Scientist: The target is a bacterial DUF3990 domain-containing protein: MYSNLPNFVLGFHGCDKAVAERILLHEDKMRSSDNDYDWLGPGIYFWENNPQRAIDYAQMLRDYPNRSRKPIIEPASLGAIIDLGHCLNLLEQSSLDVLRRGYEILKIKLNNLNTPMPENKYGFGNESKDLLRRYLDCAVIQAVHEYNKETGQKPYDSVRGVFFEGRDLYPGAGFKEKNHIQICVINPNCIKGYFKPTEPIEGFDIP

The starting nanobody, numbered sequentially along its chain, is: QVQLQESGGGLVQPGGSLRLSCAASGTNVGFNKMGWYRQAPGKERELVASISLLGTTKYAESVEGRFTISRDNVKNTLYLQMNSLKPEDTAMYYCRDEKRGSWGQGTQVTVSS

Structure prediction before any mutation:
């Protein structure tokens, strides 16, 4: 972990242990996600500061292998040191304004092509109200990237957002059970290094 | 799993027209960058036409004004309208999902008198 580098964040990726080990040895690389429902668009996805969520996701993929390109035999969490660079950070109003304008551009263009807007859909699972399949949001993010490219504006290196997931934390809560921050890395040079998360040392608090 | 199936190729006289179709599954033709490529014998595949998410089209210089790329999101199908065909257009034509780099099997176009 780099102290005194305030631009860096820690990202965590859930995968098979063998895959994580090959990446740590520079014998393999992280792959981009390219689904039409990836809510922050195409790129390399991480949970910010949340290794347990990453390992929980890898365990889910092991248990439901039809959702995974490759089998997961032993779930693991791989750490990454990420410089966000030029970030479309959806926690900032200026980035939300960019996203809103991207929506308006997409709407106009698809209307001119007599093509309906994509729709976000509720996710897999038994009655979850989570919008896990974000076809609309994915298309809007990609429209932002395409507009920047066509107008010669600086491309984003990453996208960062808060995903509201799960039931109300308590009756009437505005907080959800599984809220988390995800990072989508577009420019692979944002990733400055990989690491194996360590186990907590007994007798010390976790900061 | 993206699957792309081209059709509509065949033999045509110079000056004639063909419309190629690419039926897709596992990708949304209307919401992803799509392209048509061609490969003549002994040559590398070359881009013929592309259409972006926002509808921006790009054409190879050799086909501009004669070919038109389009799509139908209801049928999830990409099209290439080829007019004023020339013998130089003879090639195997391929549909591509540019986001994923997935290719179809190809359809042969032959322009010969």
């Amino acid at each position: 972990m780099y102290s005194n580098l305030p631009n860096f964040v820690l990202g965590f990726h859930g995968c098979d242990k063998a895959v994580a080990e090959r990446i740590l040895l520079h014998e393999d690389k992280m792959r981009s996600s390219d689904n039409d429902y990836d809510w922050l668009g195409p790129g390399i996805y991480f949970w910010e500061n949340n290794p347990q969520r990453a390992i929980d996701y890898a365990q889910m993929l092991r248990d439901y292998p039809n959702r995974s390109r490759k089998p997961i035999i032993e779930p693991a969490s791989l750490g990454a040191i990420i410089d966000l660079g030029h970030c479309l950070n959806l926690l900032e109003q200026s980035s939300l304004d960019v996203l809103r304008r991207g929506y308006e551009i997409l709407k106009i263009k698809l209307n001119n092509l007599n093509t309906p807007m994509p729709e976000n859909k509720y996710g897999f699972g038994n009655e979850s109200k989570d919008l896990l399949r974000r076809y609309l949001d994915c298309a809007v993010i990609q429209a932002v990237h395409e507009y920047n490219k066509e107008t010669g504006q600086k491309p984003y290196d990453s996208v960062r957002g808060v995903f509201f997931e799960g039931r109300d934390l308590y009756p009437g809560a505005g907080f959800k059970e599984k809220n988390h921050i995800q990072i989508c890395v577009i420019n692979p040079n944002c990733i400055k290094g990989y690491f194996k998360p360590t186990e907590p040392i007994e007798g010390f608090d976790i900061p | 799993q993206v699957q792309l199936q081209e059709s509509g190729g065949g033999l045509v006289q110079p000056g004639g027209s063909l419309r190629l179709s690419c039926a897709a599954s596992g990708t949304n033709v209307g919401f992803n960058k799509m392209g048509w490529y061609r490969q003549a014998p002994g040559k590398e595949r070359e881009l013929v036409a592309s259409i972006s998410l926002l509808g921006t089209t790009k054409y190879a210089e050799s086909v501009e004004g004669r070919f038109t790329i389009s799509r139908d999101n209801v049928k999830n199908t990409l099209y290439l309208q080829m007019n004023s065909l020339k013998p130089e257009d003879t090639a195997m034509y391929y549909c591509r999902d540019e986001k994923r780099g997935s290719w179809g099997q190809g359809t042969q176009v032959t322009v010969s008198s």

Colleague: All structures, and all gains or losses in binding, are computed rather than measured.

Scientist: What does T27K+N32S+L54I do to the nanobody?

Colleague: It ranks worse than the start. In the binder's CDR1, T27 only grazes target D36, while N32 hydrogen-bonds to it. In CDR2, L54 rests against the target's helical residues I105, L106, K109 and E146. The mutant has no reliable pose, so the cause is unclear.

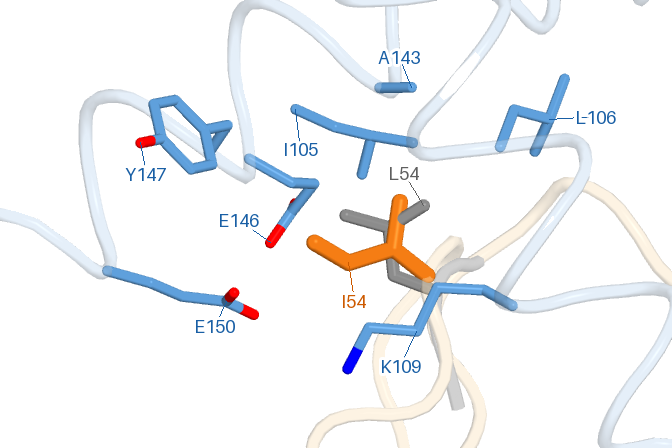
L54I is shown near target I105, L106, K109 and E146, with the old side chain gray, the new one orange and target residues blue. In every panel, a dashed line is a polar contact in that particular model; the discussion ignores those that don't recur across predictions.

Scientist: And N32H alone?

Colleague: Predicted affinity is lower. Histidine's contacts are uncertain, but its larger ring may be unable to reproduce the hydrogen bond that asparagine's amide makes with target D36.

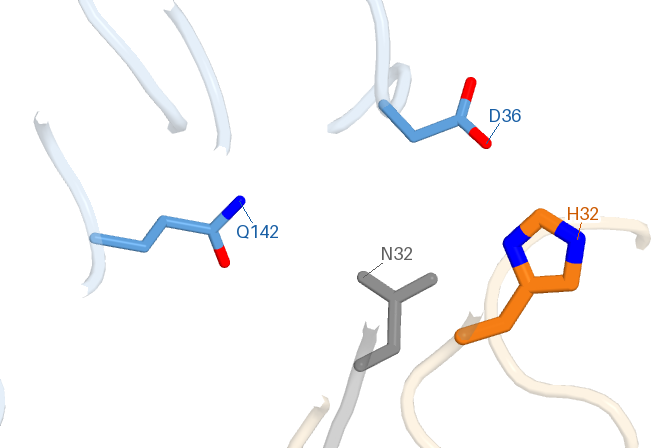
N32H is shown beside target D36 and Q142.

Scientist: How about S52F+L54F+R100Y?

Colleague: Predicted binding is weaker. Binder S52, in CDR2, hydrogen-bonds to target E146, and R100, in CDR3, forms a salt bridge with target D36. The mutant cannot be placed with confidence, but losing both a hydroxyl and a positive charge plausibly suits these acidic partners poorly.

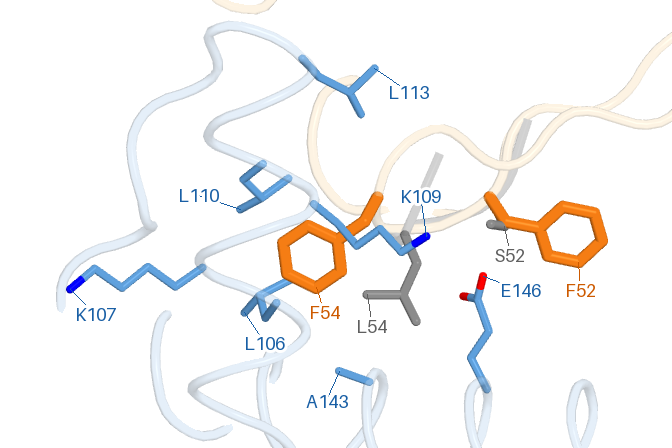
L54F and S52F are overlaid on the earlier pose, near target L106, K109 and E146.

Scientist: What about G30I+F31M+S52T?

Colleague: It ranks better and becomes the running best. In CDR1, G30 hardly reaches target L110, whereas I30 packs against T115. Binder F31 lies on target L110, T115 and P118; the flexible M31 keeps P118 and reaches D36, Y135 and A139. T52 retains the hydrogen bond to target E146 and adds packing there, although binder K99 loses a hydrogen bond to the target's N35 backbone. A closer fit may explain the gain, but no substitution can be credited alone.

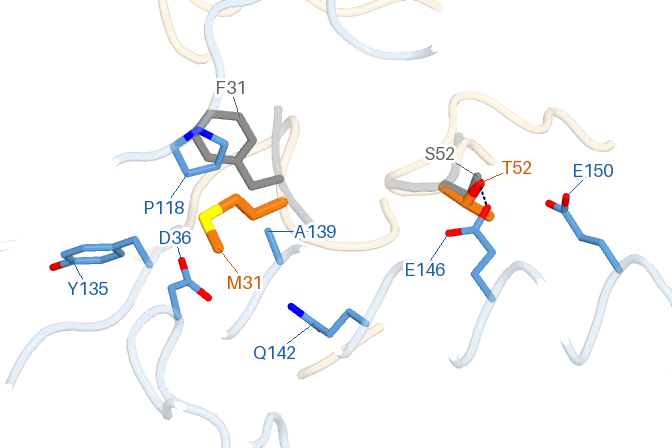
F31M and S52T appear with target P118, Y135, A139 and E146.

Scientist: Building on that, what does R100S do?

Colleague: Predicted affinity is far lower. Binder R100 forms salt bridges with target D34 and D36, and also packs against D34 and hydrogen-bonds to its backbone. No dependable pose emerges with serine, which is probably too short, and lacks the charge, to hold this acidic loop.

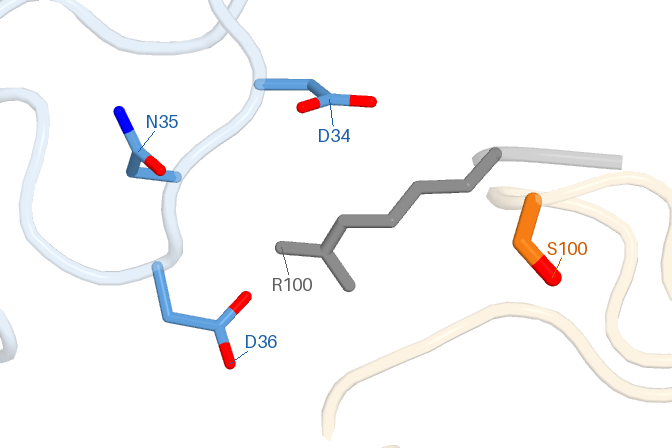
R100S is shown with target D34, N35 and D36.

Scientist: And N28I+I30R+K99R?

Colleague: It ranks far worse. Binder N28, in CDR1, only brushes target D36, and I30 rests on T115. K99, in CDR3, has a salt bridge to target D36, a hydrogen bond to D34's backbone and packing with D34 and P42. The new contacts are unresolved, so the loss cannot be assigned.

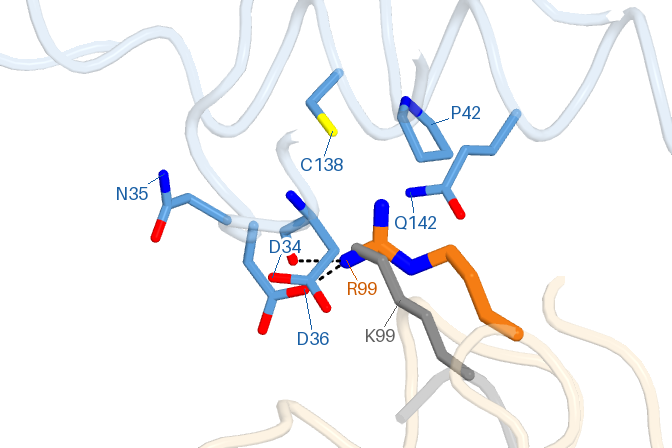
K99R is shown among target D34, D36 and P42.

Scientist: How does N28H+T52E+K99N fare?

Colleague: Predicted binding is much weaker, with no trustworthy pose. N99 cannot keep lysine's salt bridge to target D36, and E52 replaces a hydrogen-bond donor with a negative charge beside target E146. Both could hurt against an acidic surface.

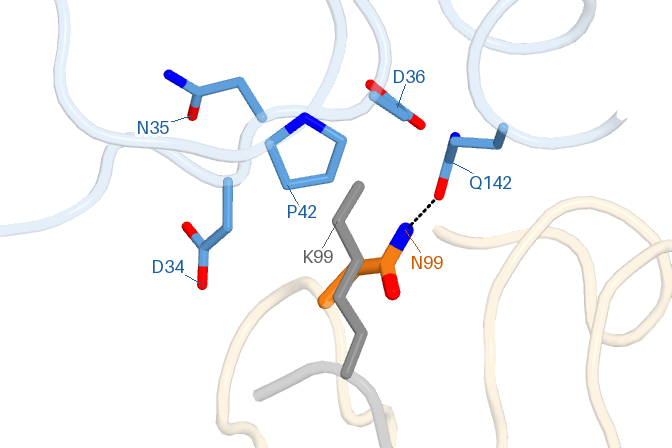
K99N appears beside target D34, D36 and P42.

Scientist: What happens with N28R+I30N+L54Y?

Colleague: It is expected to reduce affinity sharply. Binder L54 nestles among target I105, L106, K109, A143, E146 and Y147. The mutant's placement is uncertain, but tyrosine may fit that space badly, and polar N30 may lose isoleucine's packing on target T115.

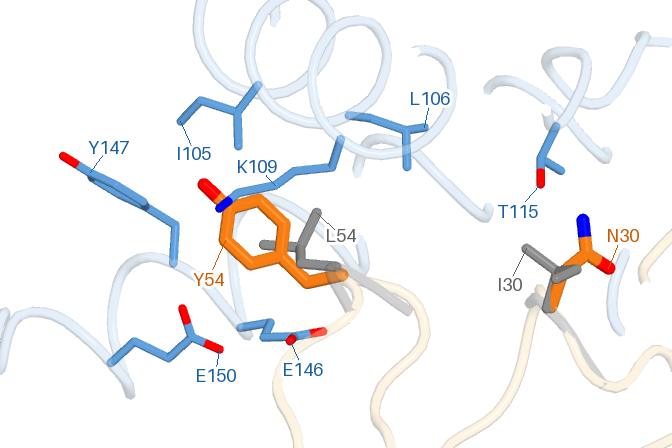
L54Y and I30N are laid onto the earlier pose, near target L106, K109, T115 and Y147.

Scientist: And T52H+L54Y+K99N?

Colleague: That ranks far worse than the running best. Rings replace two binder side chains that touch target E146, and the charge paired with target D36 disappears. Crowding and lost attraction are reasonable guesses, with no reliable structure to confirm them.

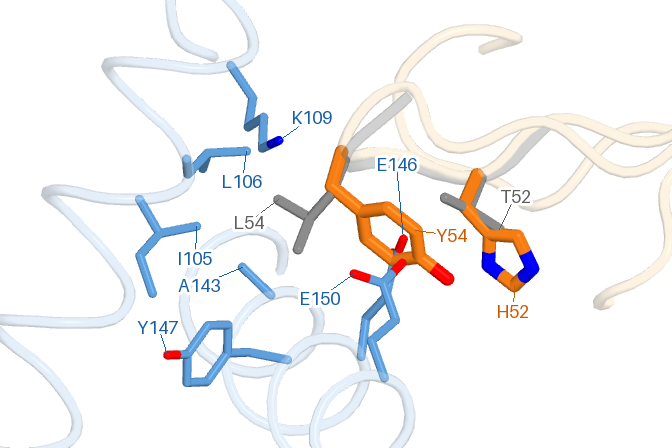
L54Y and T52H are superimposed on the earlier pose, with target L106, E146 and E150.

Scientist: What about I30R+T52F+T56I?

Colleague: Predicted binding is greatly reduced. In CDR2, T52 and T56 hydrogen-bond to target E146 and E150, respectively. The new arrangement is unsettled, but neither replacement has a hydroxyl to offer those glutamates, which may contribute.

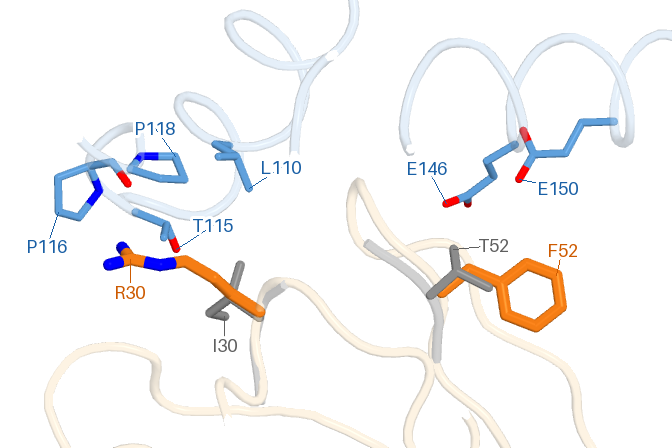
T52F and I30R are placed on the earlier pose, near target T115, E146 and E150.

Scientist: How does N32Y+L54Y+T56D compare?

Colleague: Predicted affinity is much lower, and no clear pose emerges. Bulky tyrosines replace both the amide bonded to target D36 and the well-packed leucine. Binder D56 might also repel target E150, threonine's former partner.

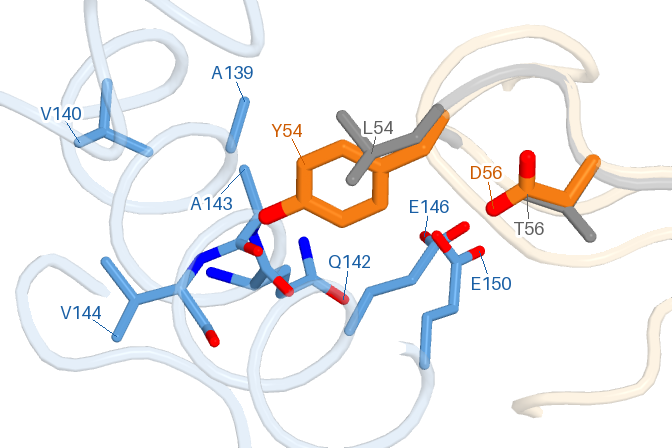
L54Y and T56D are overlaid on the earlier pose, beside target A143, E146 and E150.

Scientist: And T52F+L53A+R100K?

Colleague: It ranks far worse. Binder L53, in CDR2, contacts target L106, A139, Q142 and A143, a patch alanine would probably underfill. F52 lacks the hydroxyl for target E146, and K100 keeps the charge but not arginine's broad hydrogen-bonding group. Without a credible pose, all remain suspects.

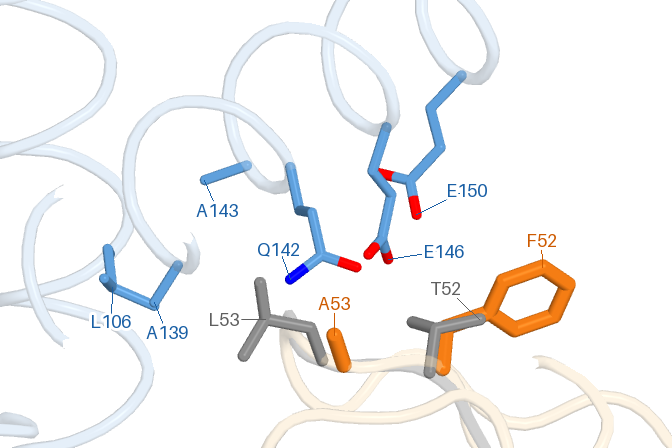
L53A and T52F are set on the earlier pose, among target L106, A139, A143 and E146.

Scientist: What does I30N+N32T+L54R give?

Colleague: Much weaker predicted binding. Two hydrophobic binder side chains that pack on the target become polar or charged, and the shorter T32 may miss target D36. That is inference, since the mutant's contacts cannot be established.

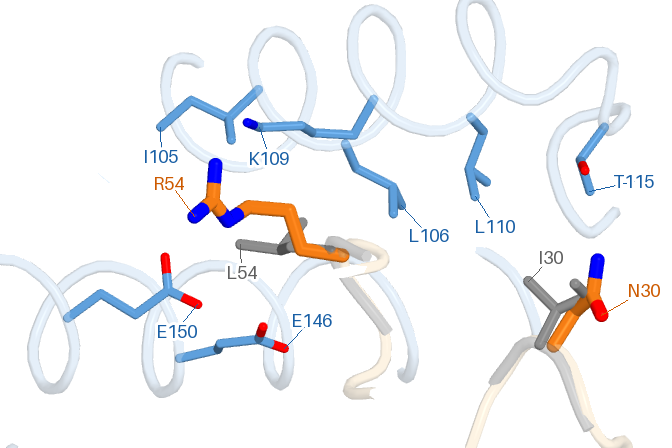
L54R and I30N are mapped onto the earlier pose, near target L106, K109 and T115.

Scientist: What about G55T, in CDR2?

Colleague: Predicted binding is improved, making this the running best. Glycine scarcely meets target E146, whereas threonine packs against L113, suggesting that a small side chain uses previously empty space. Binder T52 gains a hydrogen bond to target E150, and L53 gains packing on E146. Binder M31 trades target D36, Y135 and A139 for L110.

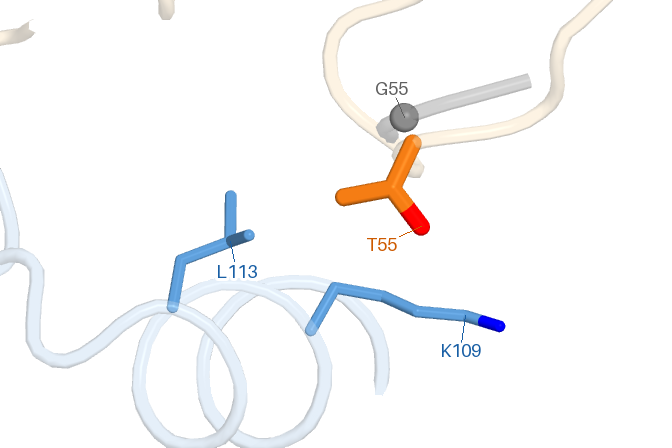
G55T is shown with target K109 and L113.

Scientist: With T55 in place, what does T56I do?

Colleague: It is expected to reduce affinity. I56 packs against target E146 and E150 but cannot make threonine's hydrogen bond to E150. Binder T52 loses its bond to E150 too, and the recent packing changes at M31 and L53 reverse. This glutamate seems to prefer a hydrogen-bond donor to a purely hydrophobic neighbor.

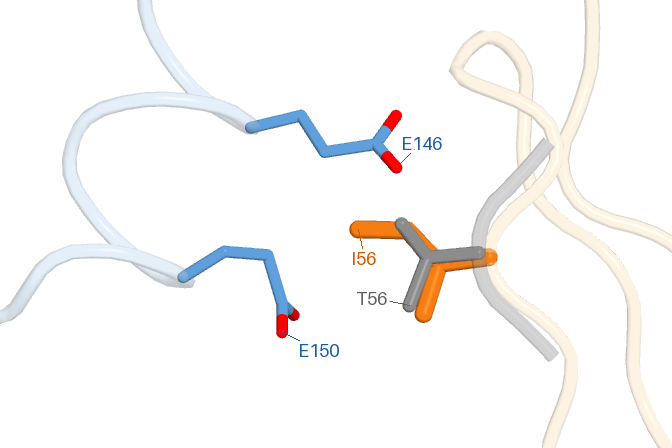
T56I appears beside target E146 and E150.

Scientist: And T27I+N28L+K99R?

Colleague: Predicted affinity is higher, so this becomes the running best. Binder position 27 still only skims target D36. L28 keeps the backbone hydrogen bond to D36 that N28 has by this stage, and adds packing on target Y135. Binder M31 leaves target L110 for D36, Y135 and C138, and binder K33 no longer sits near the like-charged target K149. R99 keeps target P42 but loses lysine's D34 packing and D36 salt bridge. Packing around Y135 may outweigh those losses, though no substitution is isolated.

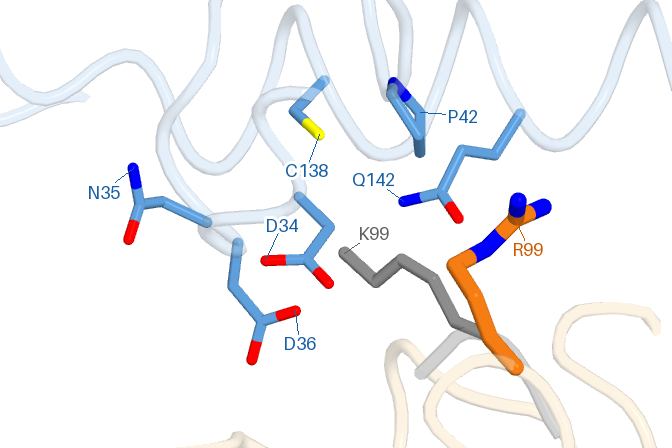
K99R is drawn with target D34, D36 and P42.

Scientist: From there, how does I30Y do?

Colleague: It ranks worse. Tyrosine keeps isoleucine's contact with target T115 and adds P118, while binder framework residue N73 also reaches T115. However, binder T52 and the L53 backbone lose their hydrogen bonds to target E146, and L53 leaves A139. Accommodating the ring in CDR1 may loosen CDR2.

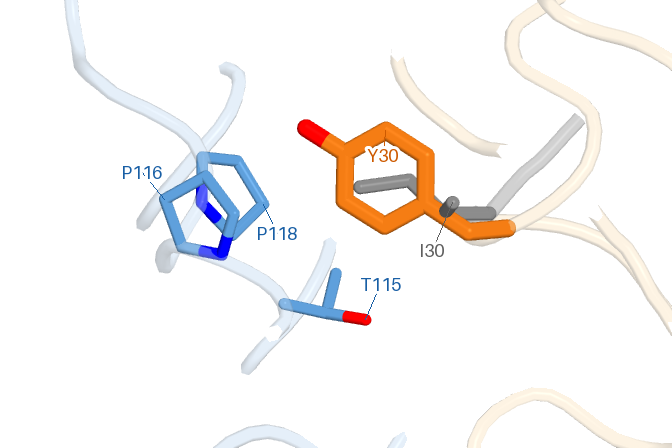
I30Y is shown against target T115, P116 and P118.

Scientist: What about T52A+L53F+T55I?

Colleague: Predicted binding is far weaker. A52 removes the hydroxyl bonded to target E146, F53 may crowd the patch around target A143, and I55 replaces the threonine lying on target K109 and L113. The pose is too uncertain to separate these effects.

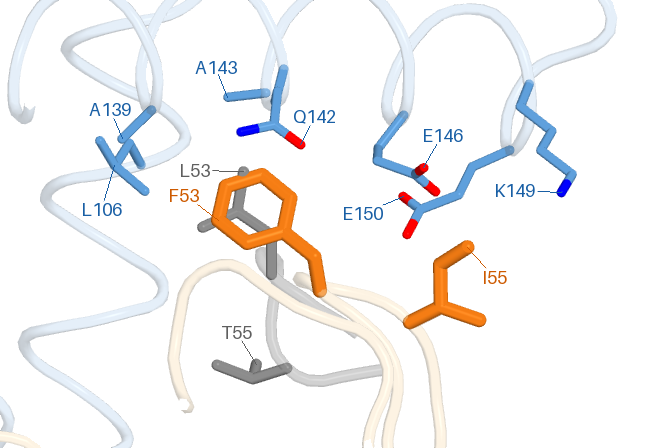
L53F and T55I appear with target L106, A139, A143 and E146.

Scientist: Which design is best overall?

Colleague: The one carrying T27I+N28L+G30I+F31M+S52T+G55T+K99R. It ranks far better than the start, with a confidently predicted interface: QVQLQESGGGLVQPGGSLRLSCAASGILVIMNKMGWYRQAPGKERELVASITLLTTTKYAESVEGRFTISRDNVKNTLYLQMNSLKPEDTAMYYCRDERRGSWGQGTQVTVSS

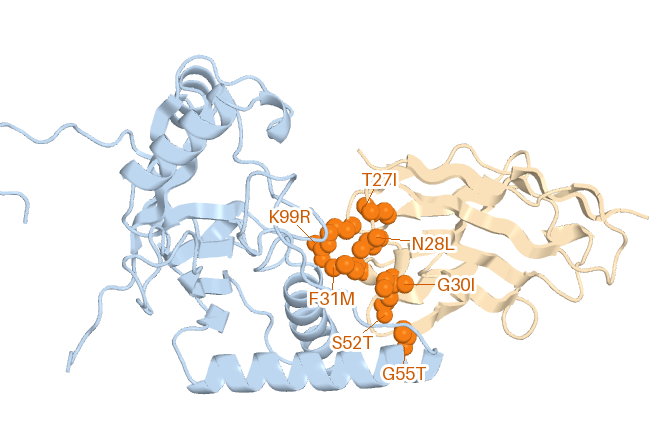
The whole final complex shows the target in pale blue and the binder in pale orange, with side chains that differ from the start as orange spheres.

Scientist: So what does this target want from a binder?

Colleague: The predictions favor hydrogen-bond donors and positive charge facing its acidic residues. Binder R100 and N32 serve the target's D34 to D36 loop, while T52 and T56 offer hydroxyls to target E146 and E150. Single substitutions support keeping N32, T56 and especially R100.

They also favor moderately sized packing residues: binder L53 and L54 against the helical surface, with their backbones bonded to target E146, and T55 against target L113. In CDR1, L28 and M31 cover target Y135, and I30 meets T115, although these arrive in combinations.

They disfavor shrinking R100 to serine, enlarging N32 to histidine, removing T56's hydroxyl or putting tyrosine at binder position 30. Aromatic rings at binder positions 52 to 54 and acids facing the target's glutamates also look best avoided, though that evidence comes only from mutants with several substitutions.